The starting design is a 123-residue nanobody (VHH) directed at a reactive intermediate/imine deaminase from Actinomycetes, whose sequence here may represent a single domain. All structures are modelled, and the effects on binding are estimates that no experiment has tested.

Target: MPRQQISTDLAPSPAGPYSQAIAANGFLYTAGQTPHDPATGDTIGTTIEEQTAQTMKNLAAVLGAHGLNFSHVVKATVHLHHPGRDFAGFNAAYAEFVEAPYPARTTVGSFLGDFLVEIDVVAAIP

Starting design: EVQLVESGGGLVQPGGSLRLSCAASGFKLNEYTWIGWVRRAPGKGEELVARTLAFGADTYYADSVKGRFTISADISKNTAYLQMNSLRVEDTAVYYCARVRKKRKDDFSFDIWGQGTLVTVSS

A model of the two together, with the target as the first chain:
Amino acid sequence: MPRQQISTDLAPSPAGPYSQAIAANGFLYTAGQTPHDPATGDTIGTTIEEQTAQTMKNLAAVLGAHGLNFSHVVKATVHLHHPGRDFAGFNAAYAEFVEAPYPARTTVGSFLGDFLVEIDVVAAIP
Amino acid sequence: EVQLVESGGGLVQPGGSLRLSCAASGFKLNEYTWIGWVRRAPGKGEELVARTLAFGADTYYADSVKGRFTISADISKNTAYLQMNSLRVEDTAVYYCARVRKKRKDDFSFDIWGQGTLVTVSS
């Protein structure tokens, strides 16, 4: 089954040789999304809650480009710049975008430079 | 306070080279930032010369400058550049650096402008 590239102007443009998402074999795989404004590249928000909300909005835009939403997500991978400090605030903001049954999730610490969160997801295509 | 400040303009002979600089302050140039150069020649409207994501992905050049001009950025210095080679008299213009605001695929505007720097190509 051929790979299908997913592209939308409603999420940040790729900054290198990668796609915003690829659909294959009944699943859609996103690149890591970040809390950047799709129009300007500015980091949106200074708190983990604000940055998580923008990151989830960018993920929603990528999913929506293929007719999907968070109810289709089966796996989320979360990178936190400050995992000890920000885990609770991240969870609170993330919870506003997902409903049970929740995606499987990995949450880890990573050096992200000057922003706090990066998330990629895998979604099942009905 | 958000600013773009151009430098490097001047008088140059045809066939010569100049490098324009555009220092940003009040916001960061990152891998998701769009930056561009626009020129306005006497008696003519604005021409988009080049635009790019700051790491060089998705770069556009006007046909009039392809192969001669190179847009780039150094994120560590928060500065964009326009290298202008093989200059011609028709390249004479005020050159403006601007931050591009992309709304959709073919809907670009500019939300932050520099003051401009004059480039004169004359023998």

Numbering is sequential along each chain and follows no antibody scheme. The nanobody sits against loops of the target. In CDR1, Asn30 hydrogen-bonds to the backbone of target Gly41, Glu31 rests on target Ala15, and Tyr32 lies against target Pro12 and His36. Ala57 of CDR2 also meets target Ala15. In CDR3, Arg99 contacts target Thr40 and forms a salt bridge with target Asp42, while Arg101 covers target Ala39 and Thr40. Binder Lys102 engages target Asp9, Ser13 and Ala39, and binder Lys105 makes a backbone hydrogen bond to the same aspartate.

Each variant is built from the incumbent, the best design so far, and ranked against it.

## Variant 1: Tyr32Ser

Engineered into the starting design, Tyr32Ser loosens predicted binding and is set aside. The CDR1 tyrosine lies against target Pro12 and His36, whereas the serine variant cannot be placed reliably. Proline and histidine both offer ring faces to an aromatic partner, and serine is probably too small to cover them.

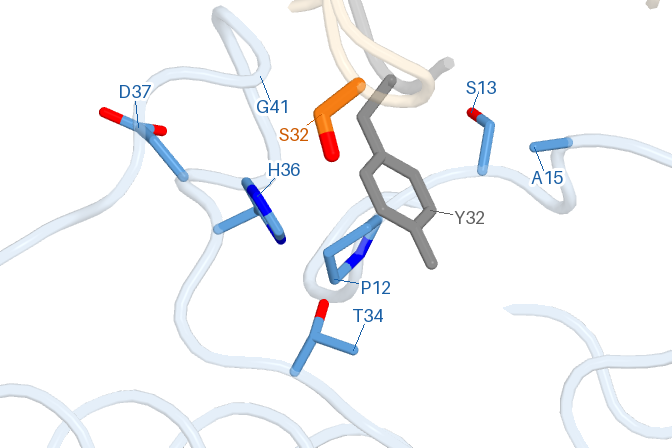
Tyr32Ser laid onto the earlier pose, with the old side chain gray, the new one orange, and target residues including Pro12 and His36 blue. Only one of the repeated predictions is pictured each time, with dashes for its possible hydrogen bonds; only those that persist from model to model count as bonds in the text.

## Variant 2: Lys105Tyr

With Lys105Tyr, the modelled association deteriorates, so lysine stays. This CDR3 residue makes a backbone hydrogen bond to target Asp9, and no dependable pose emerges with tyrosine. A backbone bond does not itself require lysine, so the cost may lie in lost positive charge near the aspartate or in an altered loop shape.

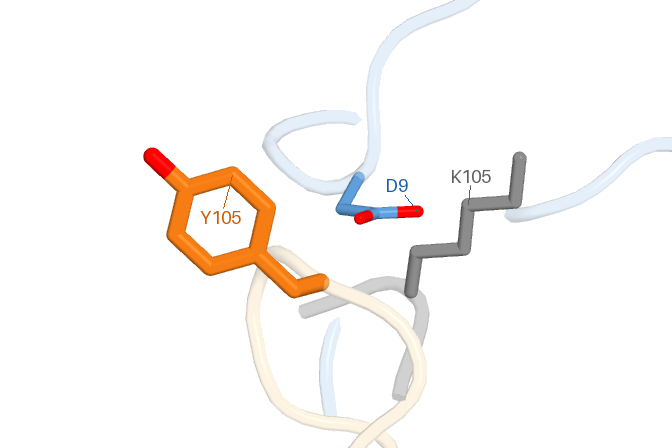
Lys105Tyr laid onto the earlier pose beside target Asp9.

## Variant 3: Phe55Ser

Assessed computationally, Phe55Ser looks like an improvement, and the variant becomes the incumbent. Phenylalanine at this CDR2 position only grazes target Ala15, while serine settles against that residue and hydrogen-bonds to its backbone. An exposed loop backbone plausibly suits a small hydroxyl better than a bulky nonpolar group.

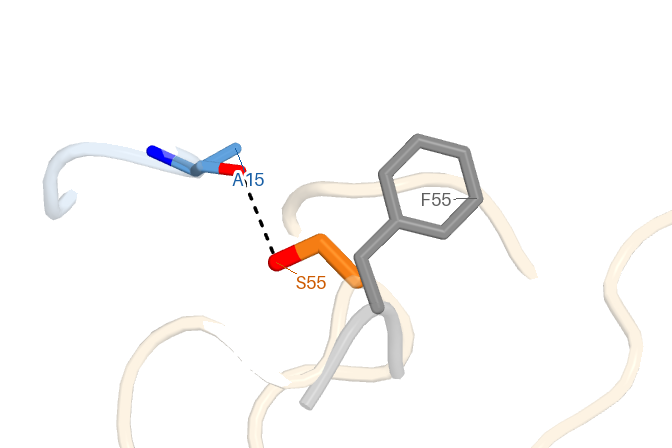
Phe55Ser beside target Ala15.

## Variant 4: Ser55Ile

Introduced into the incumbent, Ser55Ile is predicted to loosen binding greatly, and serine is kept. Isoleucine has no hydroxyl to offer the backbone of target Ala15, and the variant's position on the target is uncertain. Its branched side chain may also crowd a spot where serine fits closely.

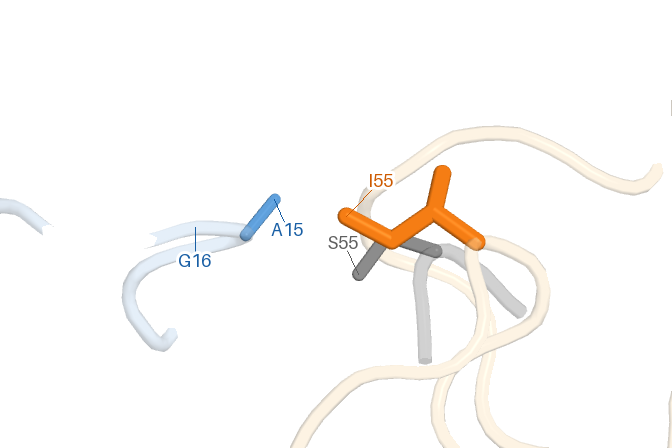
Ser55Ile beside target Ala15 and Gly16.

## Variant 5: Lys105Arg

With Lys105Arg, the computed association seems to hold, leaving the incumbent unchanged. Arginine reproduces the backbone hydrogen bond to target Asp9. Set beside the tyrosine result, this suggests that the position favors a flexible, positively charged side chain, with little preference between the two.

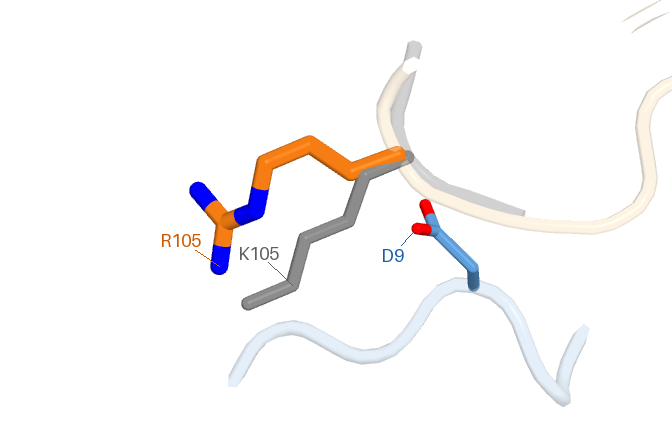
Lys105Arg beside target Asp9.

## Variant 6: Lys102Ala

In silico, Lys102Ala looks like a severe setback and is not retained. The CDR3 lysine forms a salt bridge with target Asp9, a hydrogen bond to target Ser13 and a backbone-to-backbone bond with target Ala39. The alanine variant has no trustworthy pose. Alanine could in principle keep the backbone bond, so the long, charged side chain is probably what lets this residue link two separate stretches of the target.

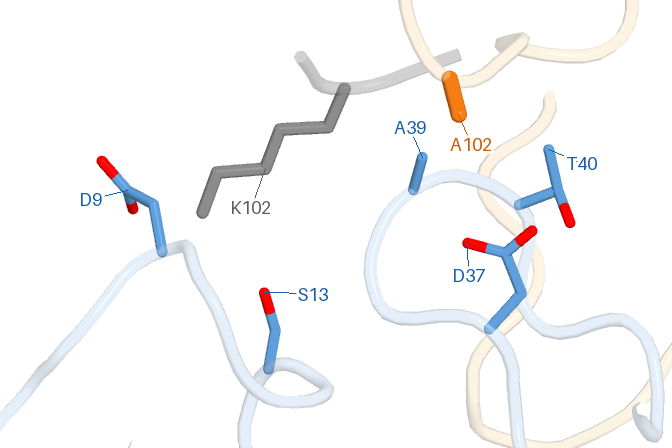
Lys102Ala laid onto the earlier pose near target Asp9, Ser13 and Ala39.

## Variant 7: Trp34Tyr

Built into the incumbent, Trp34Tyr preserves predicted binding and is not carried forward. The CDR1 tryptophan brushes target Ser13, Ala39 and Thr40, and tyrosine keeps faint contact with the serine and threonine. A position so marginal to the interface can apparently take either aromatic residue.

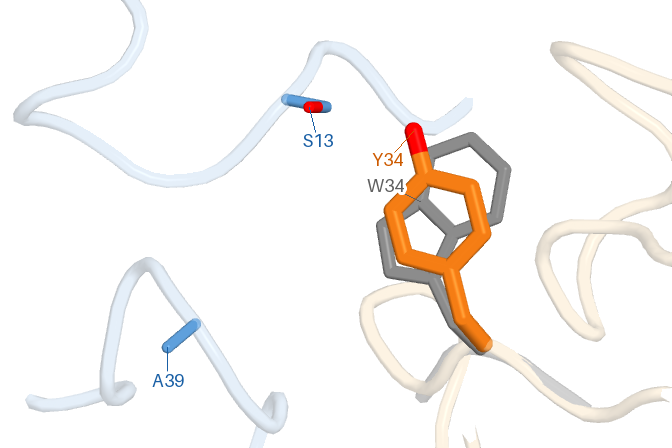
Trp34Tyr beside target Ser13 and Ala39.

## Variant 8: Arg99Asn

With Arg99Asn, the modelled association deteriorates sharply, and arginine remains. In the incumbent, this CDR3 residue leans on target Thr40 and pairs with target Asp42; with asparagine, the binder's placement is unresolved. The shorter, neutral side chain cannot form a salt bridge, which is the likeliest source of the loss.

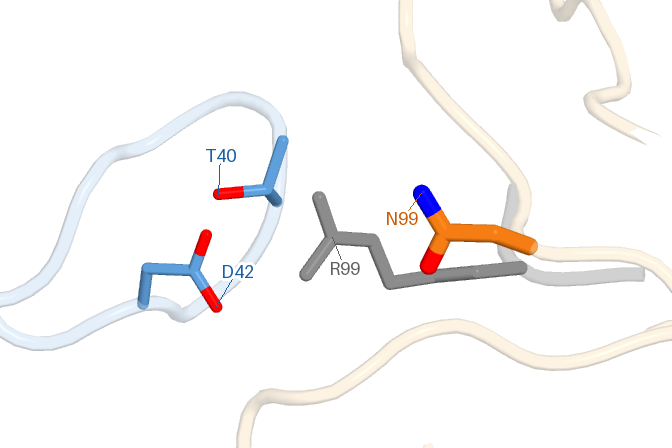
Arg99Asn laid onto the earlier pose beside target Thr40 and Asp42.

## Variant 9: Tyr32Leu

Evaluated computationally, Tyr32Leu looks far worse than the incumbent and is discarded. The binder's tyrosine now spans target Pro12, Ala15 and His36, whereas leucine yields no convincing arrangement. Hydrophobicity alone therefore seems insufficient. Since serine also fares poorly, this surface probably calls for a broad, flat ring.

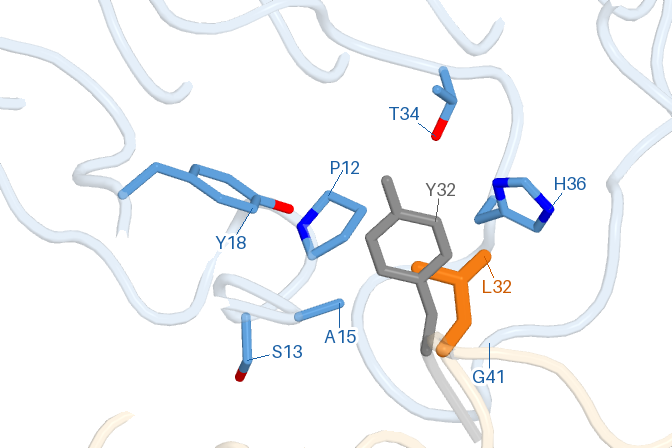
Tyr32Leu laid onto the earlier pose near target Pro12, Ala15 and His36.

## Variant 10: Val100Leu

Engineered into the incumbent, Val100Leu tightens predicted binding and is carried forward. Valine at this CDR3 position scarcely reaches target Ala39, and leucine adds only a glancing contact with target Thr40. These contacts do not explain the gain. Leucine may instead support the loop that carries binder Arg99, Arg101 and Lys102.

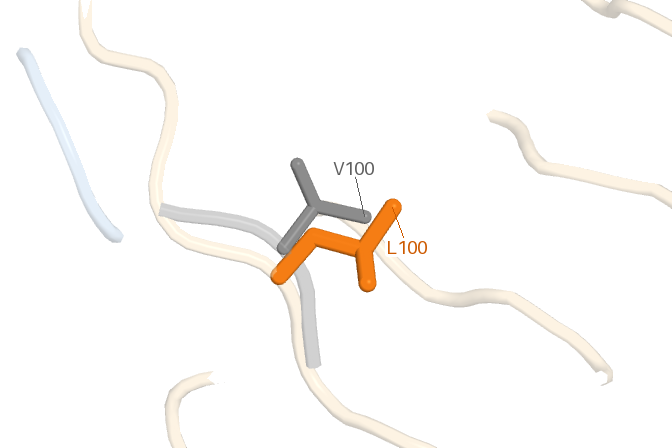
Val100Leu, with no target residue close enough to be drawn.

## Variant 11: Glu31Ile + Tyr32Phe

With Glu31Ile + Tyr32Phe, the computed association improves, and both CDR1 substitutions enter the incumbent. Their partners are unchanged: binder residue 31 rests on target Ala15, and binder residue 32 on target Pro12, Ala15 and His36. Isoleucine may match alanine's methyl group better than a charged glutamate does, while phenylalanine maintains the ring contacts without a hydroxyl. Neither substitution is examined alone, so the credit cannot be divided.

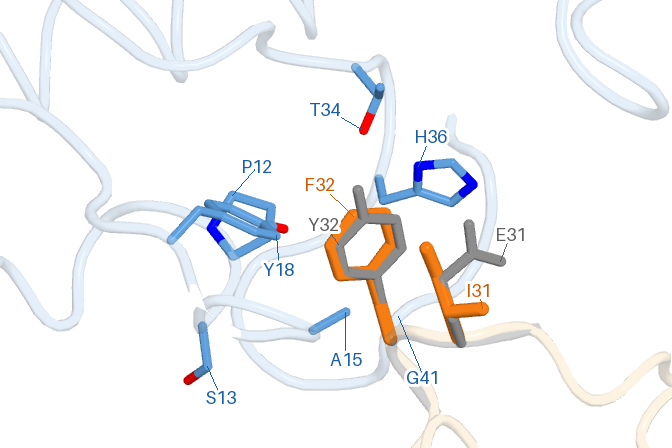
Glu31Ile + Tyr32Phe near target Pro12, Ala15 and His36.

## Variant 12: Ser55Thr + Arg99Asn

Checked in silico, Ser55Thr + Arg99Asn looks like a large downgrade, and neither is kept. Threonine retains the hydrogen bond to the backbone of target Ala15 but loses serine's close packing there. Asparagine gives up the salt bridge with target Asp42 and finds no consistent partner, although binder Phe32 gains contact with target Gly41. Arg99Asn is very costly alone and could account for this result, leaving the effect of threonine unknown.

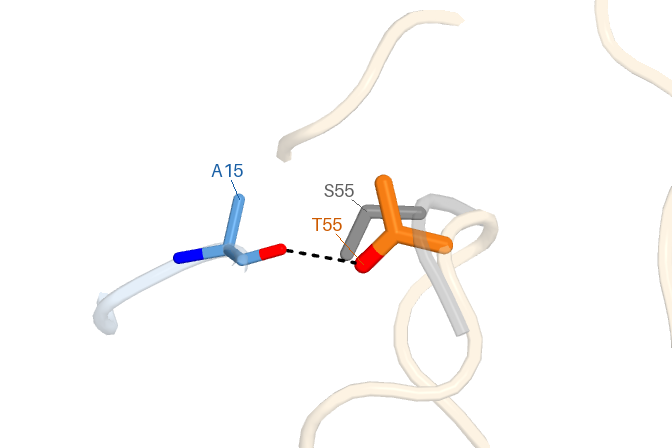
Ser55Thr beside target Ala15.

## Variant 13: Leu53Tyr + Arg101Asn

Introduced together, Leu53Tyr + Arg101Asn greatly loosen predicted binding, and the incumbent stands. In CDR2, leucine only skims target Ser13, Pro14 and Ala15, whereas tyrosine presses against them and hydrogen-bonds to the serine's backbone. Binder Phe32 also gains contact with target Gly41. In CDR3, however, asparagine largely surrenders arginine's hold on target Ala39 and Thr40, and elsewhere a salt bridge between binder Lys28 and target Asp114 disappears. The losses may outweigh the gains, but neither substitution can be singled out.

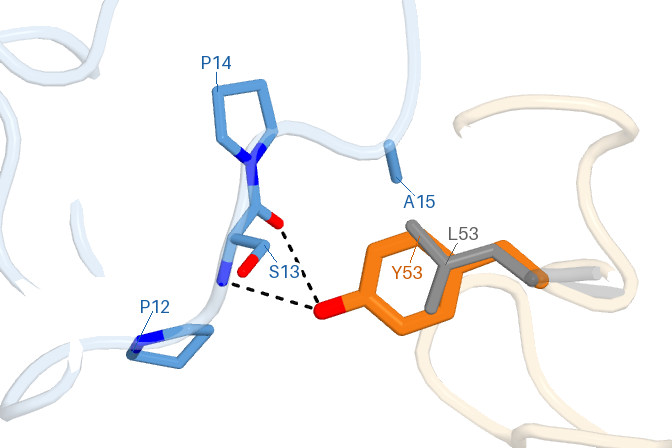
Leu53Tyr beside target Pro12, Ser13, Pro14 and Ala15.

## Variant 14: Phe32His

With Phe32His, the modelled association weakens, so phenylalanine stays. Histidine keeps contact with target Pro12 and His36 and adds a hydrogen bond to the backbone of target Ser13, but it no longer covers target Ala15. The new bond apparently fails to compensate for a smaller, more polar ring.

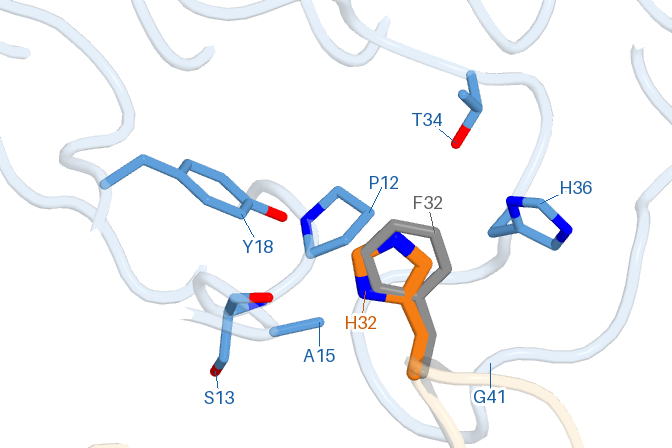
Phe32His near target Pro12, Ser13, Ala15 and His36.

## Variant 15: Arg104Asn

Assessed computationally, Arg104Asn looks neutral and is not adopted. The CDR3 arginine lies against target Asp9 without forming a salt bridge, and asparagine hardly reaches it. That contact seems to contribute little, despite the opposite charges.

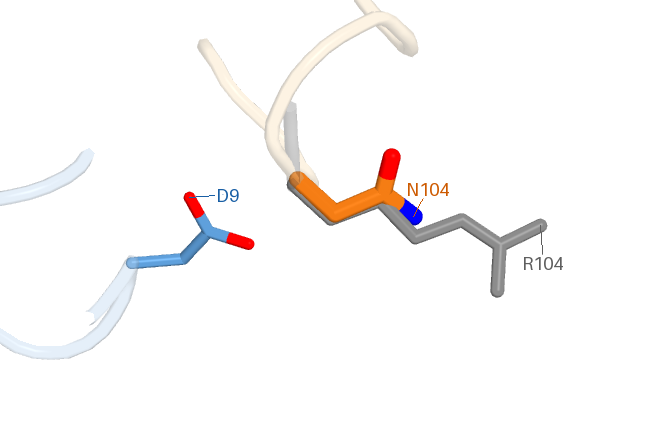
Arg104Asn beside target Asp9.

## Variant 16: Leu100Thr

Placed in the incumbent, Leu100Thr is expected to loosen binding severely, and leucine is retained. Both residues make only slight contact with target Ala39, so the interface offers no explanation. Leucine outranks both valine and threonine, which are smaller and branch next to the backbone, so shape may matter to the conformation of CDR3. Threonine's polarity could add a further cost.

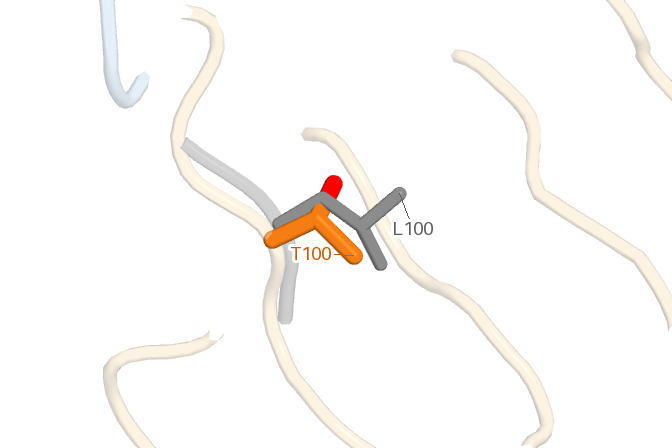
Leu100Thr, with no target residue near enough to be shown.

## Variant 17: Arg104Gly

With Arg104Gly, the predicted association holds, and the incumbent is unchanged. Contact with target Asp9 dwindles, as it does with asparagine. Tolerance of losing the whole side chain strengthens the inference that binder position 104 carries little of the interface.

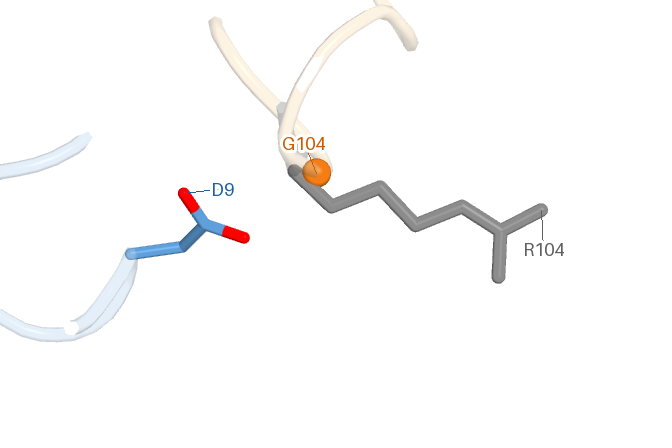
Arg104Gly beside target Asp9.

## Variant 18: Arg101Val

In silico, Arg101Val looks about level with the incumbent, which keeps its arginine. Valine sits against target Ala39 and Thr40 just as arginine does, suggesting that nonpolar contact matters more than charge at this CDR3 position. The weaker contact made by asparagine fits that reading, although asparagine is seen only alongside a second substitution.

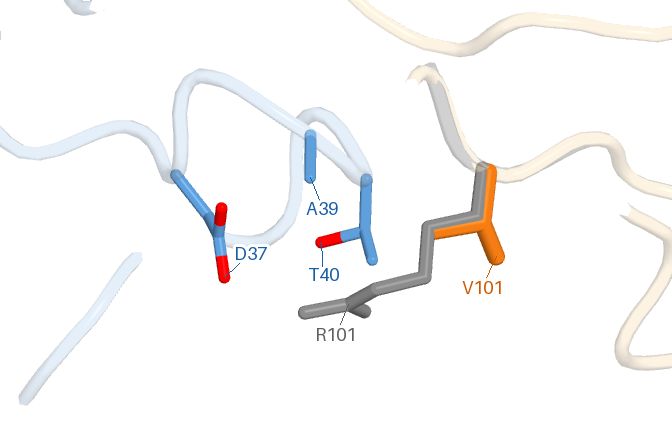
Arg101Val beside target Asp37, Ala39 and Thr40.

## The final design and the target's preferences

The highest-ranked design is variant 11, which carries Glu31Ile + Tyr32Phe + Phe55Ser + Val100Leu relative to the start. It is predicted to bind far better than the starting design, and its interface is modelled with moderate confidence.

Final design: EVQLVESGGGLVQPGGSLRLSCAASGFKLNIFTWIGWVRRAPGKGEELVARTLASGADTYYADSVKGRFTISADISKNTAYLQMNSLRVEDTAVYYCARLRKKRKDDFSFDIWGQGTLVTVSS

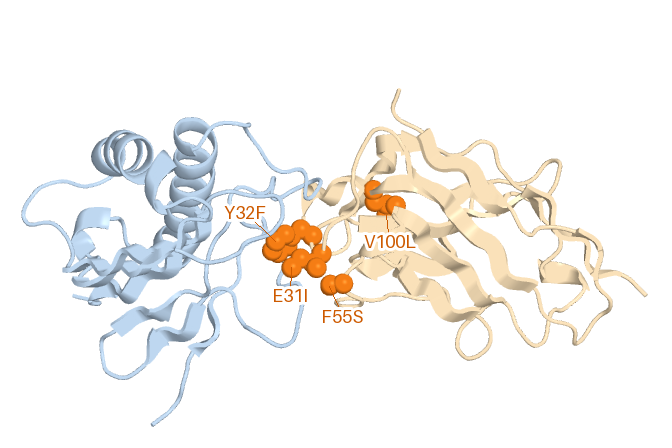
The whole final complex, with the target pale blue, the binder pale orange, and the side chains that differ from the start as orange spheres.

The predictions favor a binder that combines nonpolar packing with precisely placed polar groups. Target Pro12, Ala15 and His36 are best served by a broad aromatic ring at binder position 32, with phenylalanine beside Ile31 in the leading combination. Binder position 55 favors serine, which both fits against target Ala15 and bonds to its backbone. In CDR3, the predictions depend heavily on Arg99 and Lys102, whose long, positive side chains pair with target Asp42 and Asp9, respectively. Leucine is preferred at binder position 100, possibly to support the loop, and lysine or arginine at 105.

There appears to be more freedom at binder position 104, at 34, where tyrosine can replace tryptophan, and at 101, where valine preserves the packing. Binder Lys28, Asn30 and Ala57 contact target Asp114, Gly41 and Ala15, respectively, but are never varied. The predictions argue against serine, leucine or histidine at binder position 32, bulky nonpolar residues at 55, threonine at 100, tyrosine at 105, and short, neutral replacements for Arg99 or Lys102.